# Nanobody mutations at the interface with a TusA family sulfurtransferase

The target was a sulfurtransferase TusA family protein from Alphaproteobacteria.

Target sequence: MHSTTPRQDSTVPDFHLDITDQVCPLTFVRTKLVIERMAPGQVVEVRLKGAEPLENVPRSVKEFGHSVLSLEAEGPSNGPNDIHILLIRKEKA

Starting nanobody, numbered sequentially along its chain: QVQLQESGGGLVQAGGSLRLSCAASGRTSSVFRMGWFRQAPGTEREFVAAIRVISGRAYYADSVKGRFTISIDKAKNTVYLQMNSLKPEDTAVYYCAASLSYDAPATYDYWGQGTQVTVSS

Folding the sequences together gives this model.
Amino acid sequence: MHSTTPRQDSTVPDFHLDITDQVCPLTFVRTKLVIERMAPGQVVEVRLKGAEPLENVPRSVKEFGHSVLSLEAEGPSNGPNDIHILLIRKEKA
Amino acid sequence: QVQLQESGGGLVQAGGSLRLSCAASGRTSSVFRMGWFRQAPGTEREFVAAIRVISGRAYYADSVKGRFTISIDKAKNTVYLQMNSLKPEDTAVYYCAASLSYDAPATYDYWGQGTQVTVSS
């Protein structure tokens, strides 16, 4: 039996997106499309890498009025080519 | 195919501790997240905790934050749930779950059969 995951914490992801194989602008386009499916207050966890996406995706998300909750390296290395996990909360309006 | 086997459930008095284990086997290389859910009779299944396999980043339901700790032994493909300061309200069947694909919305693709935790007052 499968059931929907109950929402318990504003930082627990409701959606996942992996854009590690994408380049700008598709990195932001894919992220924007997921956010459009979300309800306000919901969170998406985005897996991304590369100097340009790591700078541009969080910036663009903020410019569209949403919150960046965190951006952290997935593994022990923290270079621009290492995979990072970005948490985004959809804001109202 | 991924198989999940929970263990470590039992009867414990309020204020006590238990440690649950969930061993994953089969095609586990693509598992990126494992988690724990619980269900008491007559209620909906409730999220408890989850962990990202590679980073070790953990997420907790507010009701268990500060009392429960999720951890992973990647070499053994095993996730643990350390449950401290247990309350009667924590009584439930605890299920292990695993995610293999990035879906939107977030989903768990595989589930264990569950282990009973009973907290007496």

All structures and binding outcomes described here were predicted computationally rather than measured.

## CDR2 and CDR3 along the target's strands

As far as predicted binding went, the mutations I54N and P105I were detrimental. In the starting design, I54 in CDR2 lay against the target's E74, and P105 in CDR3 against its F15. The mutant could not be placed reliably on the target. It may have missed the nonpolar bulk of isoleucine at 54 or the backbone restraint of proline at 105.

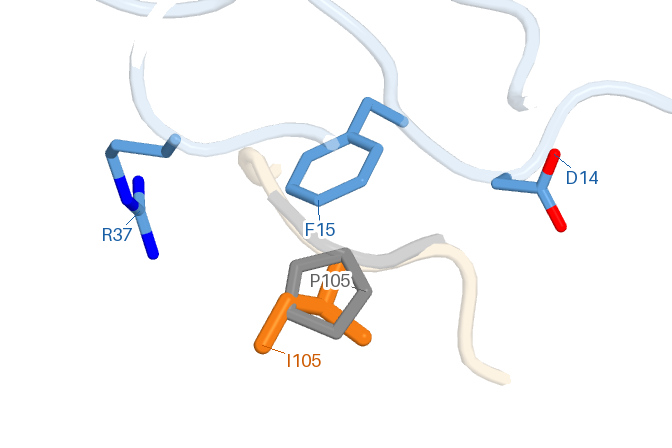
P105I near target D14, F15 and R37, with the old side chain in gray, the new one in orange and target residues in blue. Dashes in these pictures mark polar contacts in a single prediction; the text goes by what most predictions agree on, which may be fewer bonds.

The binder bearing A104R and A106E was predicted to bind worse than the incumbent, still the starting design. A104 had touched the target's F15, while A106 met its D14 and H16 and shared a backbone hydrogen bond with D14. No dependable binding geometry emerged. Long, charged side chains may fit poorly where the chains run so close, and glutamate could be repelled by D14.

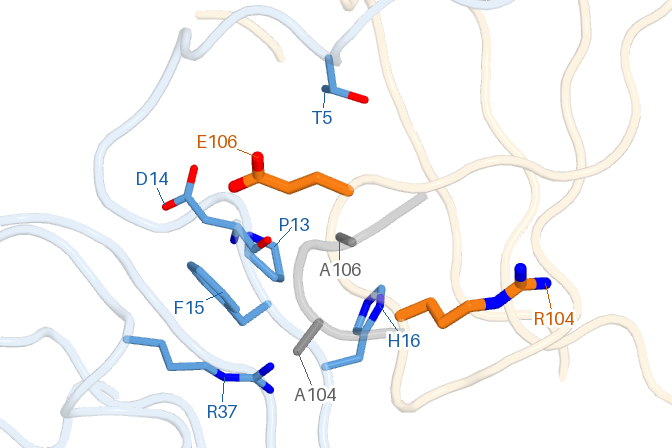
A106E and A104R, laid onto the earlier pose, near target P13, D14, F15 and H16.

With Y102N and D103L in the binder, predicted affinity fell. The Y102 ring had spanned the target's H16, D18 and R47, and the D103 backbone was hydrogen-bonded to H16. The mutant's position was uncertain, though the loss of an aromatic surface or a carboxylate could have loosened CDR3.

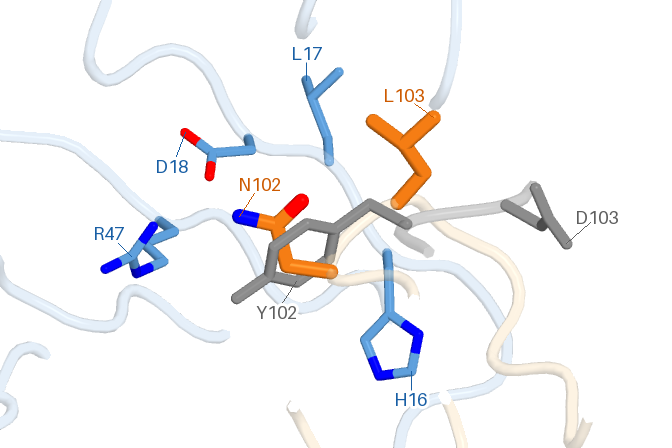
Y102N and D103L, laid onto the earlier pose, near target H16, L17, D18 and R47.

In terms of modelled binding, Y59E with P105D was unfavorable. Y59 in CDR2 had covered the target's T11, V12 and P13 and hydrogen-bonded to its E45. No trustworthy complex was obtained, but the chemistry suggested two mismatches: an acid facing E45, and another replacing the proline beside the target's nonpolar F15.

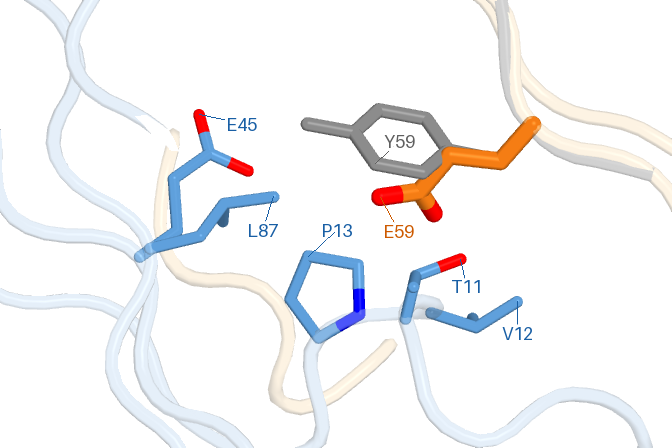
Y59E, laid onto the earlier pose, near target T11, V12, P13 and E45.

## The surface around target H16 and the E74 loop

The mutant carrying S55V and Y102R was expected to bind less well than the incumbent. S55 in CDR2 had only grazed the target's E74, so the larger change in contact probably lay at 102. Arginine there might be repelled by the target's R47, although the modelled complex was too uncertain to show this.

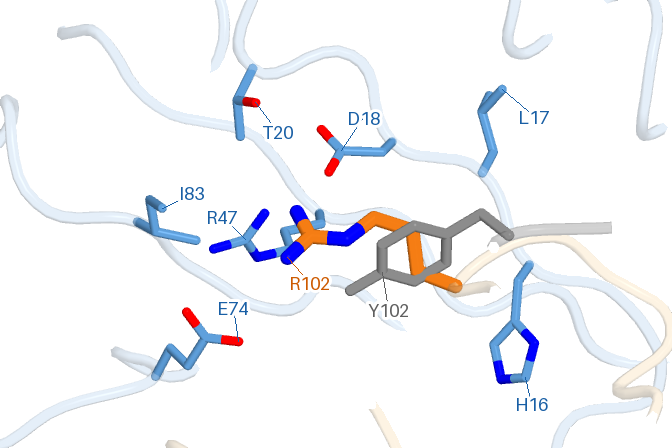
Y102R, laid onto the earlier pose, near target H16, D18 and R47.

Introducing F32W and Y102T lowered predicted affinity. F32 in CDR1 and Y102 had both rested against the target's H16, and the mutations enlarged one ring while removing the other. That may have disturbed the fit around the histidine, but the mutant had no well-defined placement.

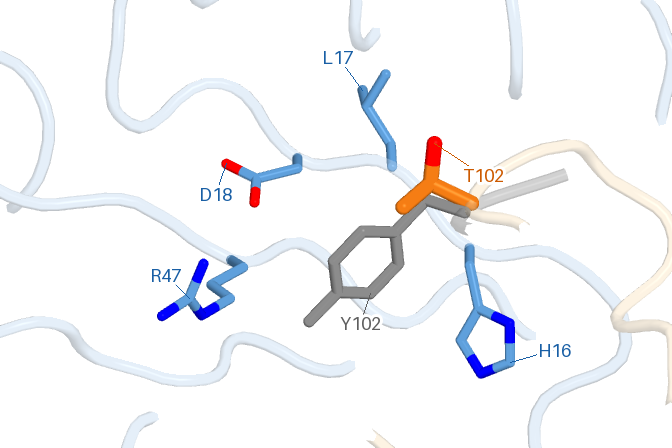
Y102T, laid onto the earlier pose, near target H16, L17, D18 and R47.

For computed binding, Y102T combined with A104S was detrimental. The pair removed the ring beside the target's H16, D18 and R47 and added a hydroxyl next to its F15. The arrangement was again unresolved. Threonine at 102 had now appeared in two unfavorable mutants, though never alone.

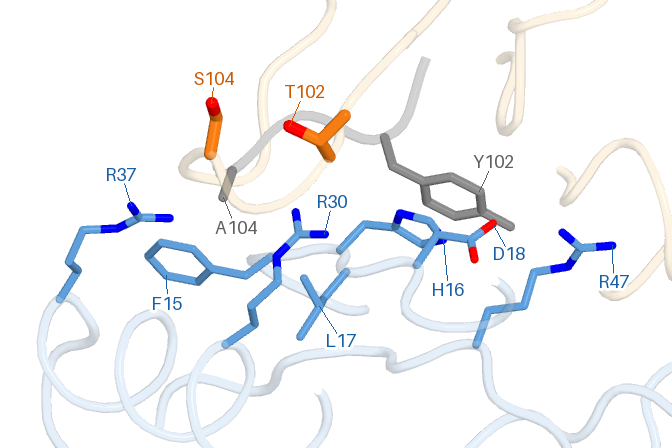
Y102T and A104S near target F15, H16, D18 and R47.

The binder with R57L and A106S was predicted to hold the target more weakly than the incumbent. R57 in CDR2 had formed a salt bridge with the target's E72 and a hydrogen bond with its S70, neither of which a leucine side chain can make. Serine also added polarity beside the target's D14 and H16. Either could have mattered, and no credible pose was available to distinguish them.

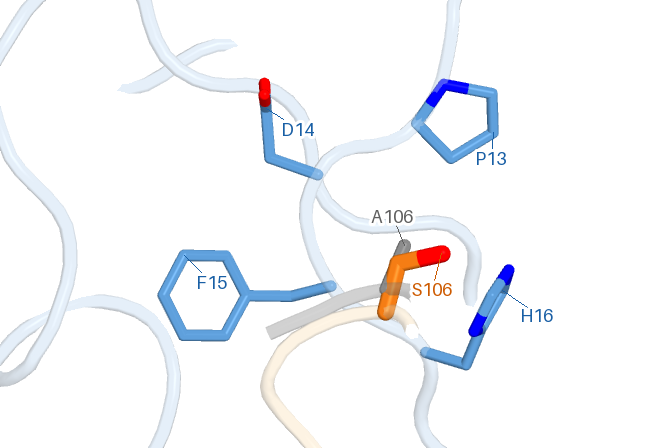
A106S near target P13, D14, F15 and H16.

When S55Y and A104G were introduced, predicted affinity rose sharply, and this mutant became the incumbent. Where serine had scarcely reached the target's E74, Y55 lay across E74, G75 and P76, a loop whose glycine and proline suit a flat ring. G104 gave up alanine's contact with the target's F15 and formed a backbone hydrogen bond with H16. The neighboring D103 gained contact with the target's L17 and a hydrogen bond to its D18 backbone, suggesting that glycine let CDR3 settle closer to the strand.

These gains apparently outweighed the loss of the binder's I54 contact with target E74 and its K65 salt bridge with target D9. The two mutations' shares could not be separated.

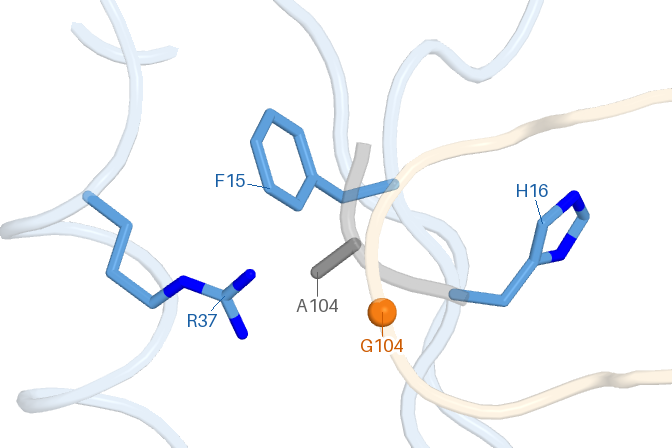
A104G near target F15, H16 and R37.

## The charged patch around target E45 and R47

As far as predicted binding went, R52N with Y102E was beneficial, and both were carried into the new incumbent. R52 in CDR2 had formed salt bridges with the target's E45 and E74 while sitting near the like-charged R47, whereas N52 made no consistent contact. Y102 had touched the target's H16, L17, D18 and R47 and hydrogen-bonded to E45, whereas E102 merely approached the like-charged D18.

These local changes did not explain the gain. The binder shifted, moving Y55 from the target's E74 to its R47 and giving R57 a salt bridge with E45, while F32 lost its contact with the target's H16 and R33 its hydrogen bond there.

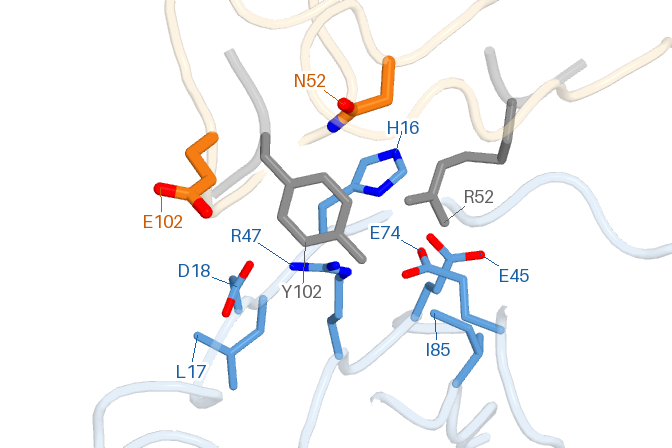
Y102E and R52N near target H16, D18, E45, R47 and E74.

The binder bearing Y55E and R57W was predicted to bind far worse than the incumbent. Y55 had lain against the target's R47 and hydrogen-bonded to it; in a shifted pose, E55 instead met the target's E74, another acid. W57 touched the target's R7, E72 and I85 but lacked arginine's salt bridge to E45. Making CDR2 more negative against an acidic surface probably cost more than new contacts, such as N52 with target E45, could repay.

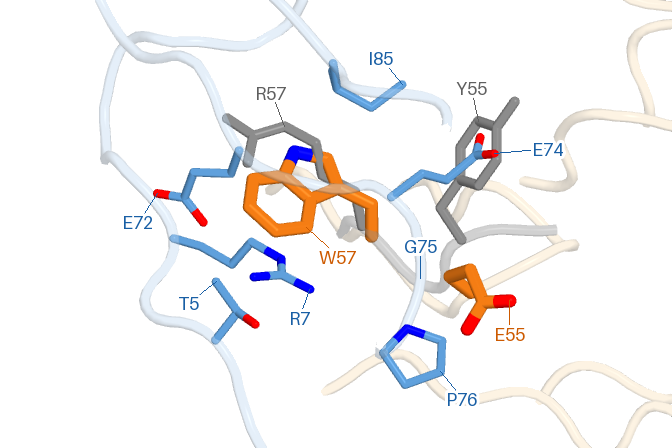
R57W and Y55E, with the old binder laid onto the new pose, near target R7, E72, E74 and I85.

With R57H and G104P in place, predicted affinity dropped steeply, and the mutant could not be positioned with confidence. Histidine is shorter than arginine and mostly uncharged, making it a poor partner for the target's E45. Proline restricts the backbone and has no amide hydrogen, so it may have disrupted the bond between position 104 and the target's H16.

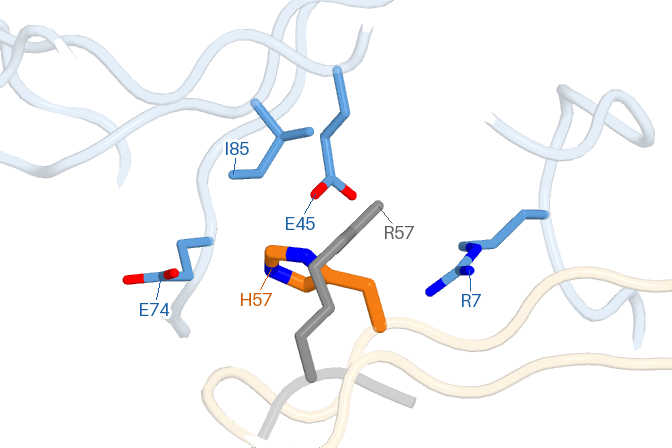
R57H near target R7, E45, E74 and I85.

In terms of modelled binding, Y55F with G104R was strongly detrimental. Phenylalanine kept the ring at 55 but lacked the hydroxyl available to bond with the target's R47. Arginine placed a long side chain where glycine had paired with the target's H16 backbone. Crowding at 104 was a plausible cause, but no reliable complex supported it, and the hydroxyl's value remained unknown.

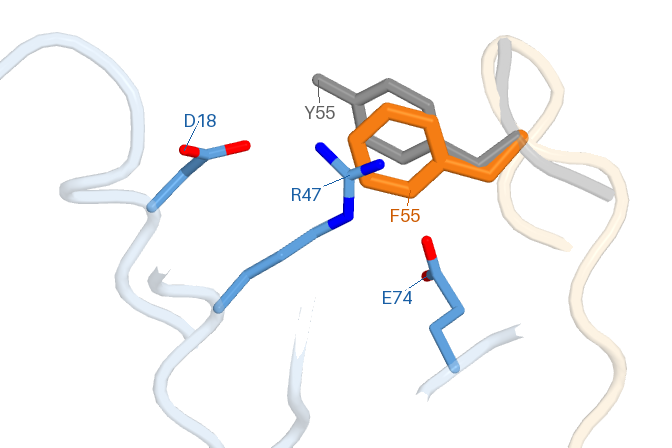
Y55F, laid onto the earlier pose, near target D18, R47 and E74.

## The CDR2 and CDR3 ends of the interface

The mutant carrying N52R and A106I was predicted to bind better than the incumbent and replaced it. Restoring R52 recovered the salt bridges with the target's E45 and E74, along with the proximity to R47. I106 kept alanine's backbone bond to the target's D14 and extended its contact from that residue alone to P13, D14, F15 and H16, a stretch whose rings suit a larger hydrophobic side chain.

The pose shifted again: R33 in CDR1 formed a salt bridge with the target's E45, and Y55 returned from R47 to E74 and G75. Because position 52 had now changed in both directions within favorable pairs, arginine's own contribution was uncertain.

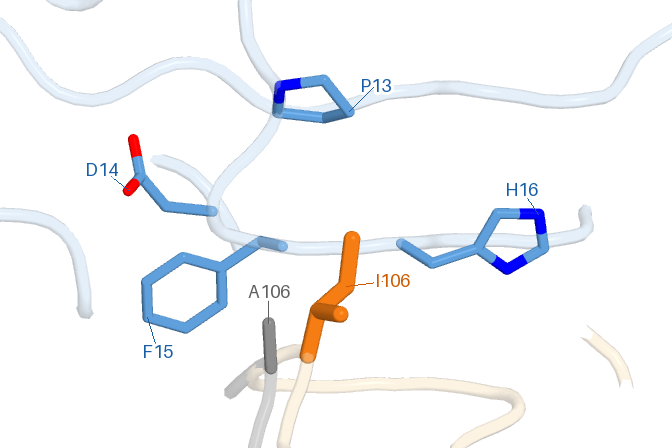
A106I near target P13, D14, F15 and H16.

Introducing R57Q and D103I greatly reduced predicted affinity. R57 had formed a salt bridge with the target's E72 and rested against I85, while Q57 only brushed E72. D103 had touched the target's L17, hydrogen-bonded to the D18 backbone and paired with R30 on a helix, while I103 hardly reached H16. Y55 also lost contact with the target's P76. Removing a complementary charge from each loop probably accounted for the decline.

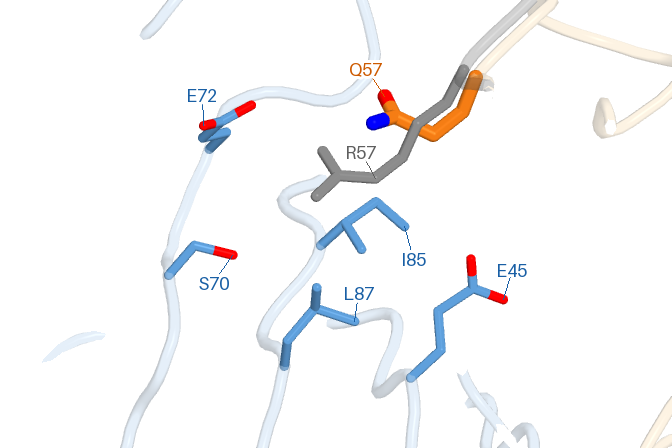
R57Q near target E45, S70, E72 and I85.

For computed binding, R52G with G104D was highly unfavorable, and the binder's placement became uncertain. Glycine at 52 could not bridge the target's E45 and E74, but asparagine had been tolerated without those salt bridges. This pointed tentatively to a side chain at 104 obstructing the approach to the target's H16, although added flexibility in CDR2 could also have contributed.

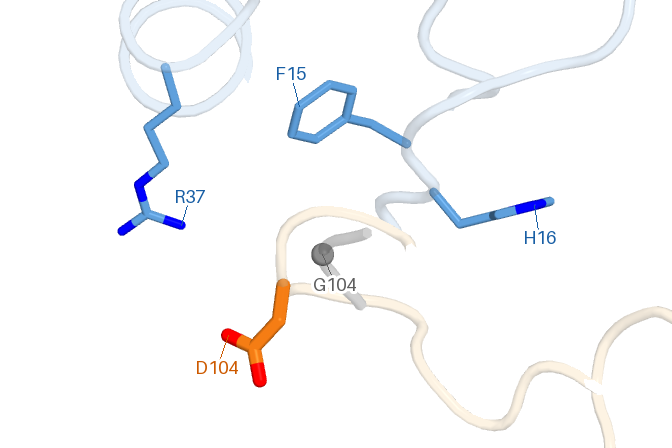
G104D near target F15, H16 and R37.

The binder with Y59M and E102I was expected to bind much more weakly than the incumbent. Y59 had contacted the target's V12, P13, E45 and L87 and hydrogen-bonded to E45, whereas M59 retained only P13. I102 preserved the backbone hydrogen bond that E102 made to the target's H16. The lost tyrosine therefore seemed the likelier cause, and gains elsewhere, including F32 against target H16 and R57 paired with target E45, did not compensate.

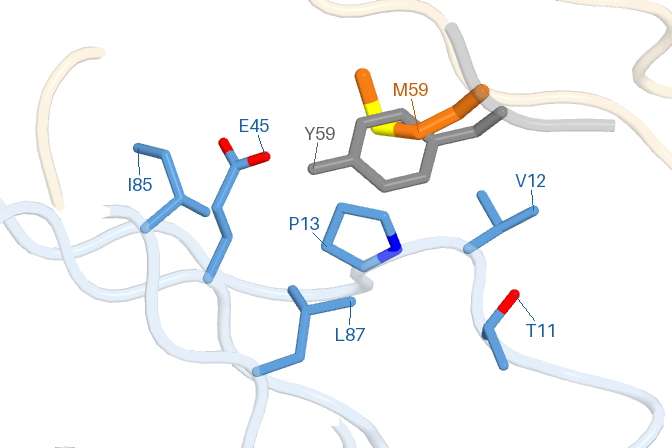
Y59M near target V12, P13, E45 and L87.

## The interface as a whole

The best design carried S55Y, Y102E, A104G and A106I, with position 52 returned to arginine. It was predicted to bind far better than the starting nanobody, and its interface was modelled with confidence.

Final sequence: QVQLQESGGGLVQAGGSLRLSCAASGRTSSVFRMGWFRQAPGTEREFVAAIRVIYGRAYYADSVKGRFTISIDKAKNTVYLQMNSLKPEDTAVYYCAASLSEDGPITYDYWGQGTQVTVSS

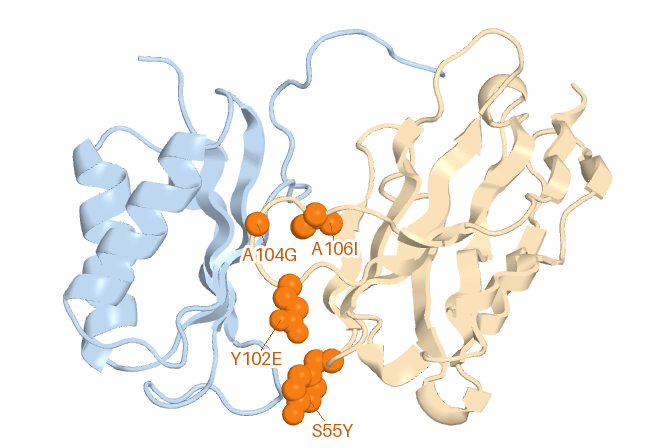
The final complex, with the target in pale blue, the binder in pale orange and side chains that differ from the start as orange spheres.

The predictions favored a CDR3 running closely along the target's P13–D18 segment, with backbone hydrogen bonds from binder positions 102, 104 and 106. They favored aspartate at 103 for the target's R30 and D18 backbone, glycine at 104, proline at 105 against F15, and hydrophobic isoleucine at 106. Glutamate served at 102, although its side chain had no evident favorable role.

Against the target's acidic E45, E72 and E74, the predictions favored arginine at binder position 57, accompanied by R33 and, less certainly, R52. They also favored tyrosine at 55 over the target's E74–P76 loop and at 59, where it could both cover V12, P13 and L87 and bond to E45. Nearby, the binder's framework F47 added contact with V12.

The changes to avoid, by these predictions, were a side chain at 104, acids at 55 or 59, polar replacements at 106, and the loss of R57, Y59, D103 or P105. Every mutant carried two mutations, so these preferences remained inferences from pairs.